# Two helices on an acidic and oily groove: a minibinder for a DUF2802 domain

## The surface being covered

The target is a DUF2802 domain-containing protein from Pseudoalteromonas, and the binder, a 79-residue minibinder, covers two of its helices. One target helix offers D71, A72, Y75, S76 and V79. The other offers A100, L104 and L108, with E101, E103, S107 and K111 around them. The surface is thus an oily strip bordered by charge, mostly acidic, with D69 in a nearby loop.

Helix 1 of the binder lies along the A100 to S112 stretch, while helix 2 reaches both target helices. Everything said here about structures and effects is computed, not measured: these are plausible predictions from a structural model, and none has been verified.

Target sequence: MLGKKLQKERSNIMQASSALQGAEQQIAILRSEVAELRASIMSVGKRVVTTEQELHELANQQAAQKYDDPDAKIYSRAVKMVELGADIEEVMRECELPRAEAELLMSLHNKSK

Starting binder, the first parent sequence: SRQARVIREAQPRIEDLFLEVLAVSGASPSDIIVGMPPPAMKIIRRLLREHPGLSDEEIVDQLMRELRAQMEAWVRANN

This is the structural model for those sequences.
Amino acid sequence: MLGKKLQKERSNIMQASSALQGAEQQIAILRSEVAELRASIMSVGKRVVTTEQELHELANQQAAQKYDDPDAKIYSRAVKMVELGADIEEVMRECELPRAEAELLMSLHNKSK
Amino acid sequence: SRQARVIREAQPRIEDLFLEVLAVSGASPSDIIVGMPPPAMKIIRRLLREHPGLSDEEIVDQLMRELRAQMEAWVRANN
Repeated sequence: MLGKKLQKERSNIMQASSALQGAEQQIAILRSEVAELRASIMSVGKRVVTTEQELHELANQQAAQKYDDPDAKIYSRAVKMVELGADIEEVMRECELPRAEAELLMSLHNKSK
Repeated sequence: SRQARVIREAQPRIEDLFLEVLAVSGASPSDIIVGMPPPAMKIIRRLLREHPGLSDEEIVDQLMRELRAQMEAWVRANN
């Protein structure tokens, strides 16, 4: 009778130990999967950063192109005149802008206030 | 001229785009103003040359698609 109780308790301990070992193996597998996911995320993150840098480079080239663009230089001068209080007739005359274009510039300036 | 009519027709939509760009960017209003009228004028001239059969409304719609795309790229580059 006592020997049967002791044998049953030893069996329960061995089952619990086996279950714990299985859980430990599952944790190790999950940790490995998390590590692989982290590496994949880092790889995608590097590509995102590179793409953002390339877009920034293209935008800088576009901005530099605006400074060399004769139209952008005329509009930059026109914007400065409007900021100093010039009216539409002065802008059209001094910057040689058609009325519709001067009206658009004046409208955008008014919206910025 | 047709260019002038198209610019005037597009003006309220260009104004709305300008306000949107101003609200979402840290950019100077003056830089945004310089960037919007010159590309708009060039896009209109190109569209009228390449697509003379489109209506003024269709030209304005295409202008706004192209101008929005350029402004969105510009905003991303300035942040």

## Both binder helices and their charged rims

Step 1 combines I14W, E15D and L19H on helix 1 with R45Y on helix 2. The set is predicted to be strongly harmful, so the parent sequence stays. In the parent, I14 packs against the target's L104, E15 bonds with S107 and K111, L19 rests on K111, and R45 forms a salt bridge with D71. The model no longer places the variant with confidence. Losing the positive charge opposite D71 may contribute, but the four edits cannot be separated.

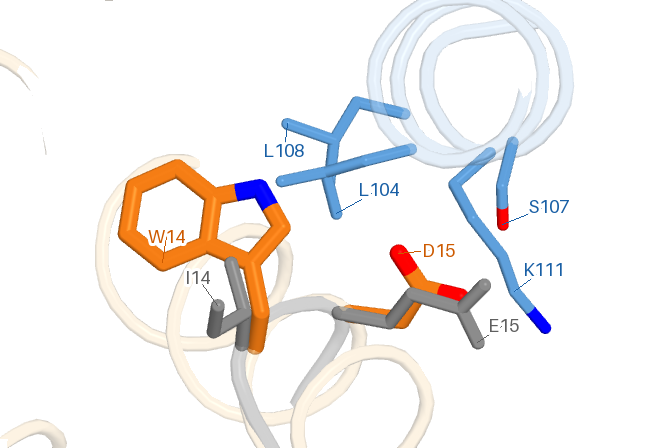
Close-up of I14W and E15D, with the old side chains gray, the new ones orange and the target's L104, S107, L108 and K111 blue; the variant is laid onto the earlier design's pose. These views use one predicted model apiece and draw its polar contacts as dashes; only those that persist from model to model count as bonds in the text.

Step 2 is a single edit on helix 2, P39R. It is predicted to be strongly helpful and becomes the new parent sequence. Neither proline nor arginine holds a steady contact with the target, so the interface does not explain the gain. A likely reason lies within the binder: proline fits poorly inside a helix, and arginine fits well.

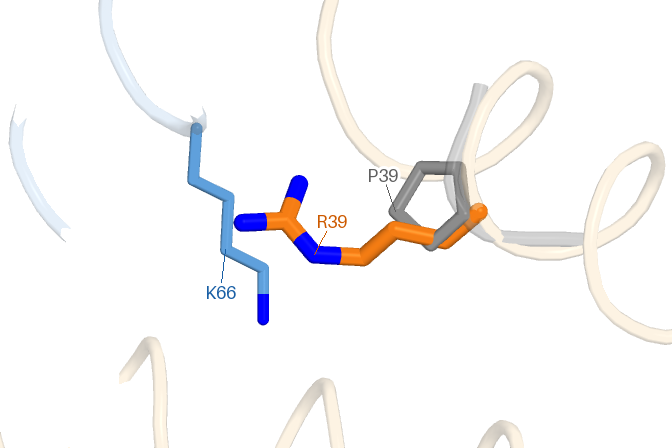
Close-up of P39R, with the target's K66 drawn.

Step 3 tries R8S and F18L on helix 1 together with S30T and K42F on helix 2. This combination is predicted to be strongly harmful and is dropped. Before the edits, R8 pairs with the target's E103, F18 covers L108, K111 and S112, S30 hydrogen-bonds to E83, and K42 pairs with D69. Afterwards the binder has no reliable placement. The set removes two positive charges that face acids, which probably hurts, though the share of each edit is unknown.

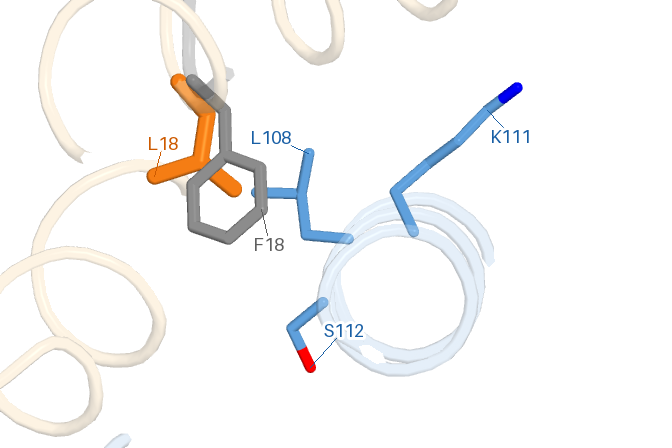
Close-up of F18L, with the target's L108, K111 and S112 drawn; the variant is laid onto the earlier design's pose.

Step 4 returns to position 42 with K42R alone. The edit is predicted to be harmless, with no clear gain, and the parent sequence is kept. Arginine maintains the salt bridge to the target's D69, presumably because it carries the same charge. Elsewhere, the binder's D31 picks up a salt bridge with K66, and P38 loses its contact with D71.

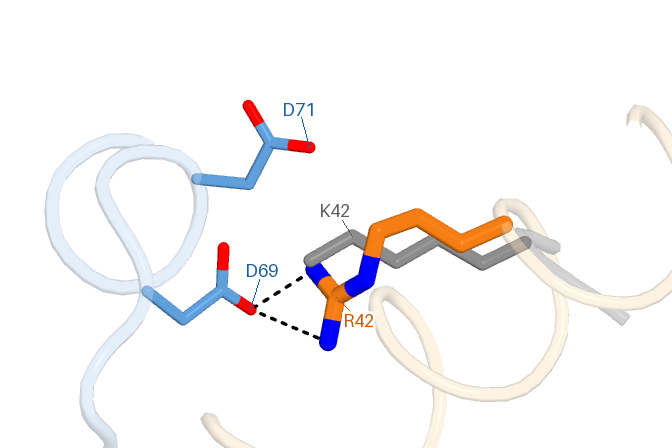
Close-up of K42R, with the target's D69 and D71 drawn.

## Helix 1 over L104 and S107, with helix 2 alongside

Step 5 replaces a mid-sized polar residue on helix 1 with an aromatic one, Q11Y. It is predicted to be strongly harmful, and the parent sequence stands. Q11 packs on the target's L104 and S107 and hydrogen-bonds to S107. Y11 instead bonds to the backbone of A100 and to E103, and packs on E103 and L104. The whole pose shifts, and I7 loses A100. The new bonds do not make up for this, perhaps because the larger ring is hard to fit here.

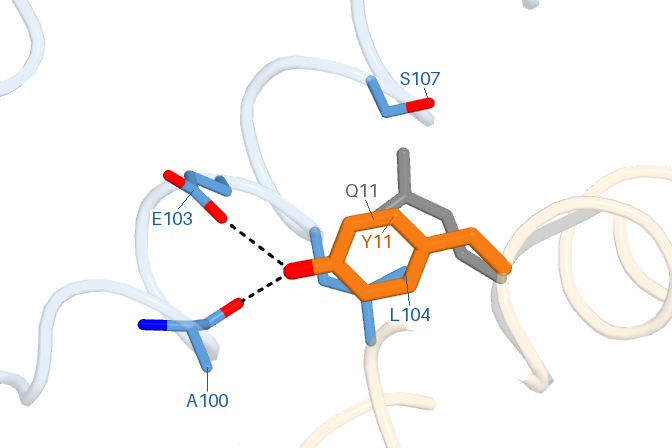
Close-up of Q11Y, with the target's A100, E103, L104 and S107 drawn.

Step 6 joins R8Y, Q11N and I14V on helix 1 to R39K on helix 2. Together they are predicted to be strongly harmful, and none is carried forward. R8 had paired with the target's E103, Q11 had bonded to S107, and I14 had packed on L104; R39 had no steady contact. No dependable pose remains. Tyrosine cannot supply the positive charge that faces E103, which is one possible cause among four edits.

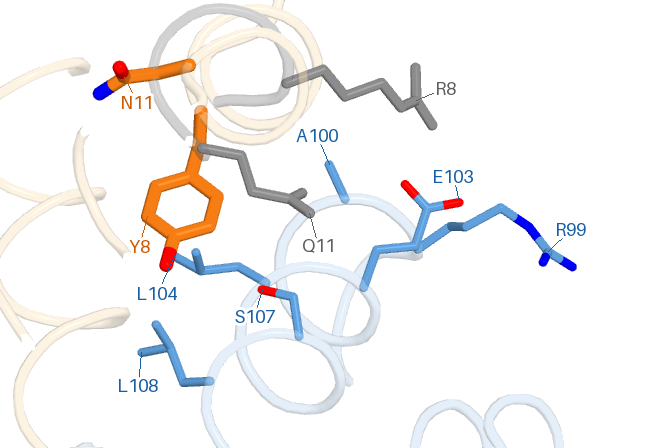
Close-up of R8Y and Q11N, with the target's R99, A100, E103, L104, S107 and L108 drawn; the variant is laid onto the earlier design's pose.

Step 7 makes four modest changes: A4G and E15Q on helix 1, V34A and R39L on helix 2. The prediction is harmful, though less severely so, and the parent sequence remains. Q15 keeps the hydrogen bond to the target's S107 and the packing on L108 and K111. G4, like A4, only grazes A100, and position 39 still touches nothing steadily. A34 holds S76 but loses V79, while Q11 loses its bond to S107. The smaller side chain at 34 may cost some oily contact, but the set does not isolate it.

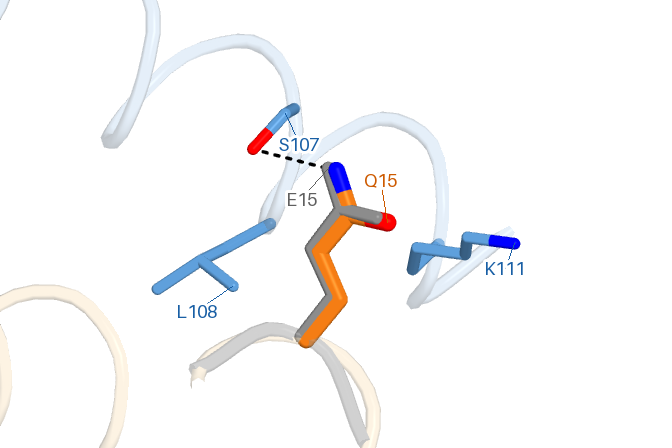
Close-up of E15Q, with the target's S107, L108 and K111 drawn; the old binder is laid onto the new pose.

Step 8 sets I14M and E15L on helix 1 beside M41L and K42F on helix 2. The result is predicted to be strongly harmful, so these edits go no further. Much of the packing survives: M14 stays on the target's L104, L15 covers S107, L108 and K111, and L41 adds Y75 to E101. What disappears is E15's hydrogen bond to S107 and K42's salt bridge to D69, where F42 finds no steady partner. Swapping charge for oil at a polar rim is a plausible cause, shared among the edits.

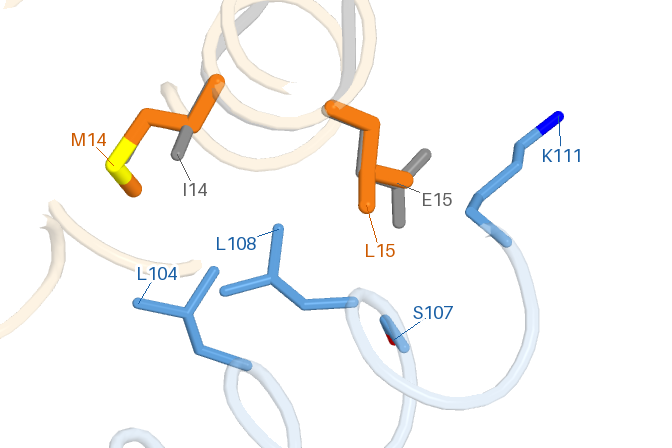
Close-up of I14M and E15L, with the target's L104, S107, L108 and K111 drawn; the old binder is laid onto the new pose.

Step 9 takes R39K by itself. This edit is predicted to be harmless, and the parent sequence keeps its arginine. K39 just grazes the target's Y67 and D69. The binder's D31 gains a salt bridge with K66, while K42 loses the one with D69. Since lysine and arginine share a charge and both suit a helix, the similar result is reasonable.

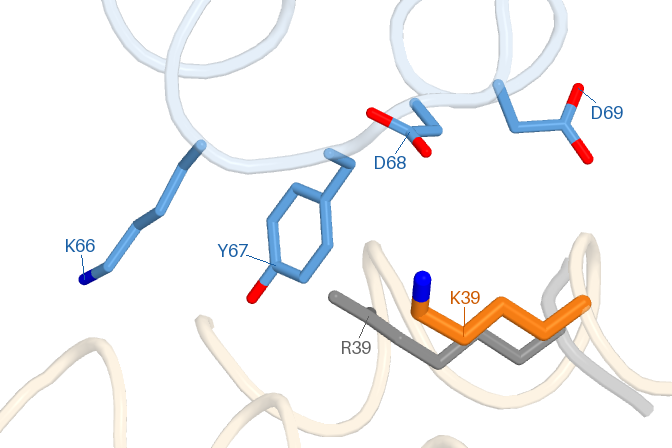
Close-up of R39K, with the target's K66, Y67, D68 and D69 drawn.

## Helix 2 against Y75

Step 10 changes the loop with G26P, helix 2 with P37V and P38S, and helix 3 with W74Y. The group is predicted to be helpful, and all four edits enter the new parent sequence. Positions 26 and 74 have no steady target contact before or after. V37 keeps the target's Y75 and trades L108 for L104; S38 keeps Y75 but gives up D71. Around them, I14 gains L108, V34 gains Y75, R45 gains a salt bridge with E101, and P29 loses S112. Removing two prolines from helix 2 may help it hold its shape, though no single edit can be credited.

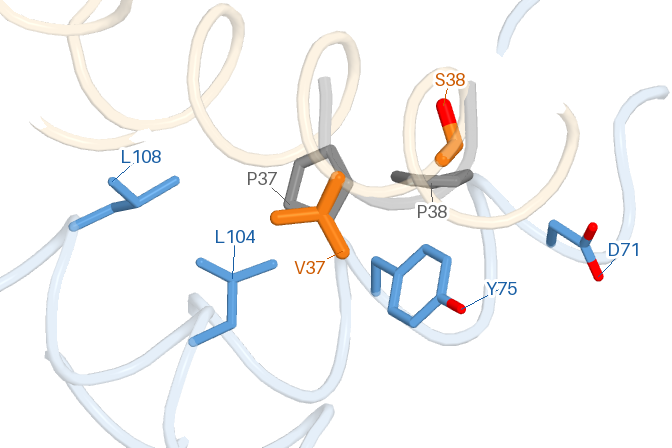
Close-up of P37V and P38S, with the target's D71, Y75, L104 and L108 drawn.

Step 11 tests R8K on helix 1. It is predicted to be harmless, and the parent sequence is unchanged. K8 preserves the salt bridge with the target's E103, as expected from its matching charge. V37 gains L105, and R45 loses E101.

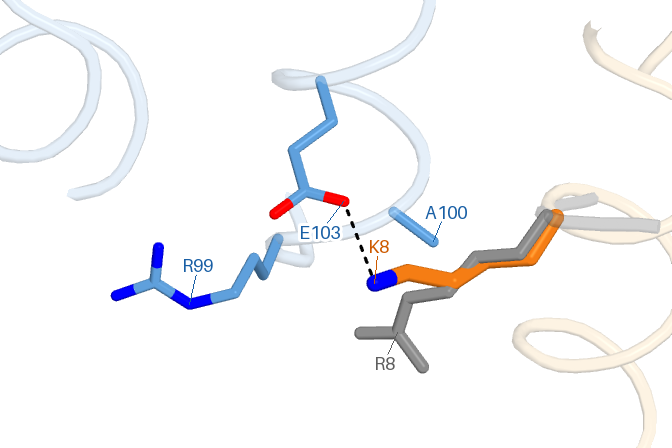
Close-up of R8K, with the target's R99, A100 and E103 drawn.

Step 12 repeats R8K and adds L22V on helix 1, with V34A and V37A on helix 2. This version is predicted to be harmful and is set aside. K8 still pairs with the target's E103, and R8K alone was harmless, so suspicion falls on the other three. V22 loses a faint touch on S112, A34 loses A72, and A37 loses L104. Trimming oily side chains probably weakens the packing, even though S38 gains A72 and M41 gains Y75.

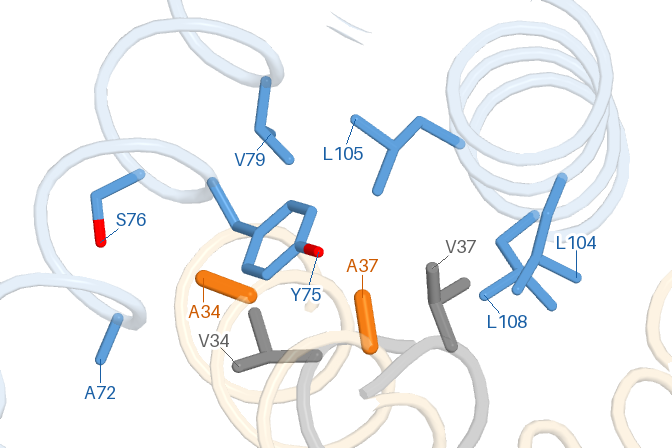
Close-up of V34A and V37A, with the target's A72, Y75, S76, V79, L104, L105 and L108 drawn.

## The ends of helix 1 and the middle of helix 2

Step 13 places a smaller, more polar residue near the start of helix 1, I7T. The edit is predicted to be harmless, and the parent sequence holds. I7 packs on the target's A100 and L104; T7 keeps only A100. The lost contact evidently matters little in the model, and the contacts do not show why.

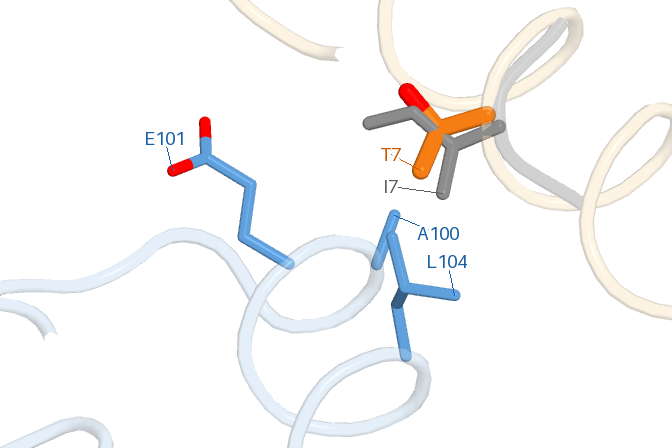
Close-up of I7T, with the target's A100, E101 and L104 drawn.

Step 14 moves to the far end of the same helix with L19Q. Again the change is predicted to be harmless, and it is not adopted. L19 only skims the target's K111, whereas the side chain of Q19 hydrogen-bonds to K111's backbone. With so little oily contact to lose, a polar residue is plausibly tolerated.

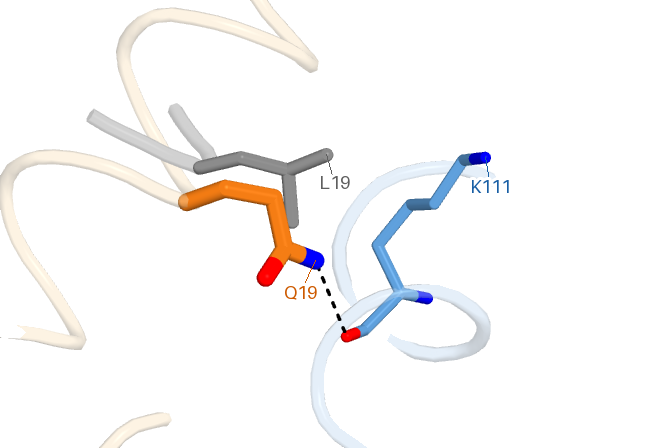
Close-up of L19Q, with the target's K111 drawn.

Step 15 puts a polar side chain in the middle of helix 2, V34Q. Here the prediction is harmful, and valine stays. V34 packs on the target's A72, Y75 and S76. Q34 hydrogen-bonds to S76 but gives up A72 and Y75. Contacts gained by P29, S38 and M41 do not compensate, likely because a polar group suits this oily patch poorly.

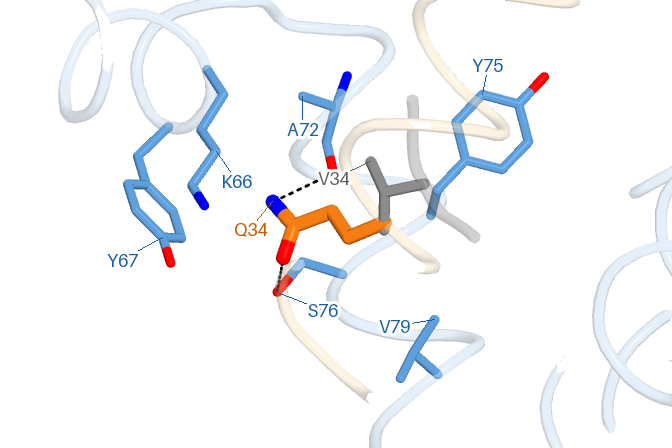
Close-up of V34Q, with the target's K66, Y67, A72, Y75, S76 and V79 drawn.

Step 16 pairs R8L and Q11S on helix 1 with I33E and S38D on helix 2. The set is predicted to be strongly harmful, and the parent sequence is retained. R8 had paired with the target's E103, Q11 had packed on L104, I33 on V79, L108 and H109, and S38 on Y75. The variant has no trustworthy pose. A charged glutamate facing V79 and L108 is a likely problem, but not a proven sole cause.

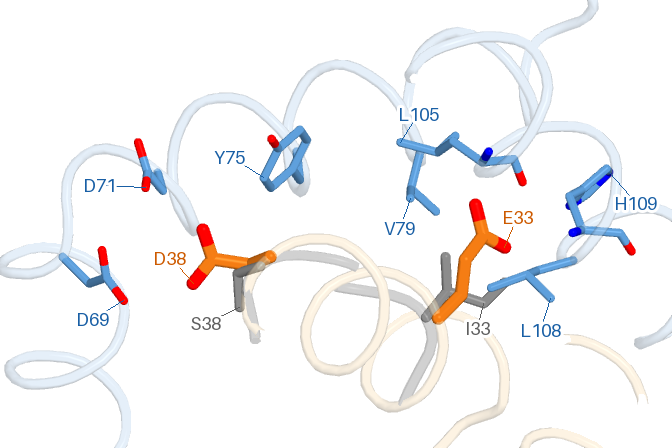
Close-up of I33E and S38D, with the target's D69, D71, Y75, V79, L105, L108 and H109 drawn; the variant is laid onto the earlier design's pose.

Step 17 brings R8K, E15W and F18V on helix 1 together with K42N on helix 2. It is predicted to be strongly harmful and is rejected. W15 packs on the target's L108, K111 and S112 but loses the hydrogen bond to S107. V18 reaches nothing steadily, K8 and N42 merely graze E103 and D69, and I33 loses V79 and H109. Valine may be too small to replace phenylalanine's cover, although the edits remain entangled.

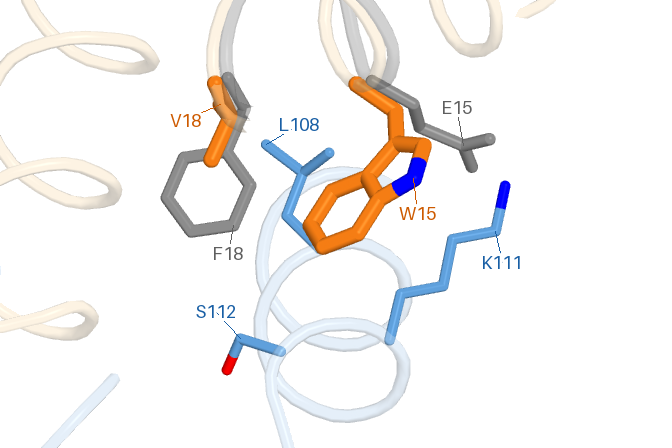
Close-up of E15W and F18V, with the target's L108, K111 and S112 drawn; the old binder is laid onto the new pose.

## What this surface asks for

The best design overall is the parent sequence formed at step 10, which carries P39R, G26P, P37V, P38S and W74Y. It is predicted to be a large improvement on the starting binder.

Best binder: SRQARVIREAQPRIEDLFLEVLAVSPASPSDIIVGMVSRAMKIIRRLLREHPGLSDEEIVDQLMRELRAQMEAYVRANN

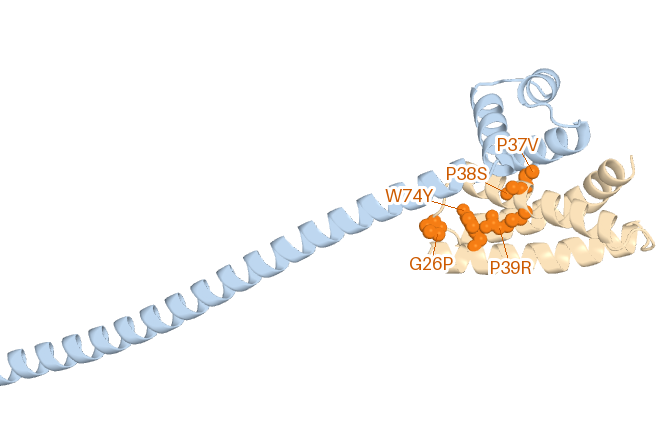
The whole final complex, with the target pale blue, the binder pale orange, and the side chains that differ from the start shown as orange spheres.

The predictions favor oily side chains over the target's central strip. V34 is the best supported: glutamine alone is harmful there, and alanine appears only in harmful sets. I14, F18 and I33 look similar, though their replacements were always tested in company. At position 11, the predictions favor glutamine over bulky tyrosine.

Around that strip, they favor matched charge. Lysine or arginine works at position 8, facing E103, and at position 42, facing D69; uncharged replacements at either occur only in harmful sets. E15, beside S107 and K111, is best left alone, since every set that changes it does worse, but no test isolates it. Positions 7 and 19 are more forgiving, accepting threonine and glutamine respectively.

Finally, the binder's own helix deserves care. Replacing P39 with arginine gives the clearest gain without a steady target contact, and lysine does equally well there. The exchange of P37 and P38 points the same way, with less certainty. The patterns to avoid are prolines within helix 2, polar or shortened side chains against Y75 and its neighbors, and the loss of positive charge opposite the target's acids.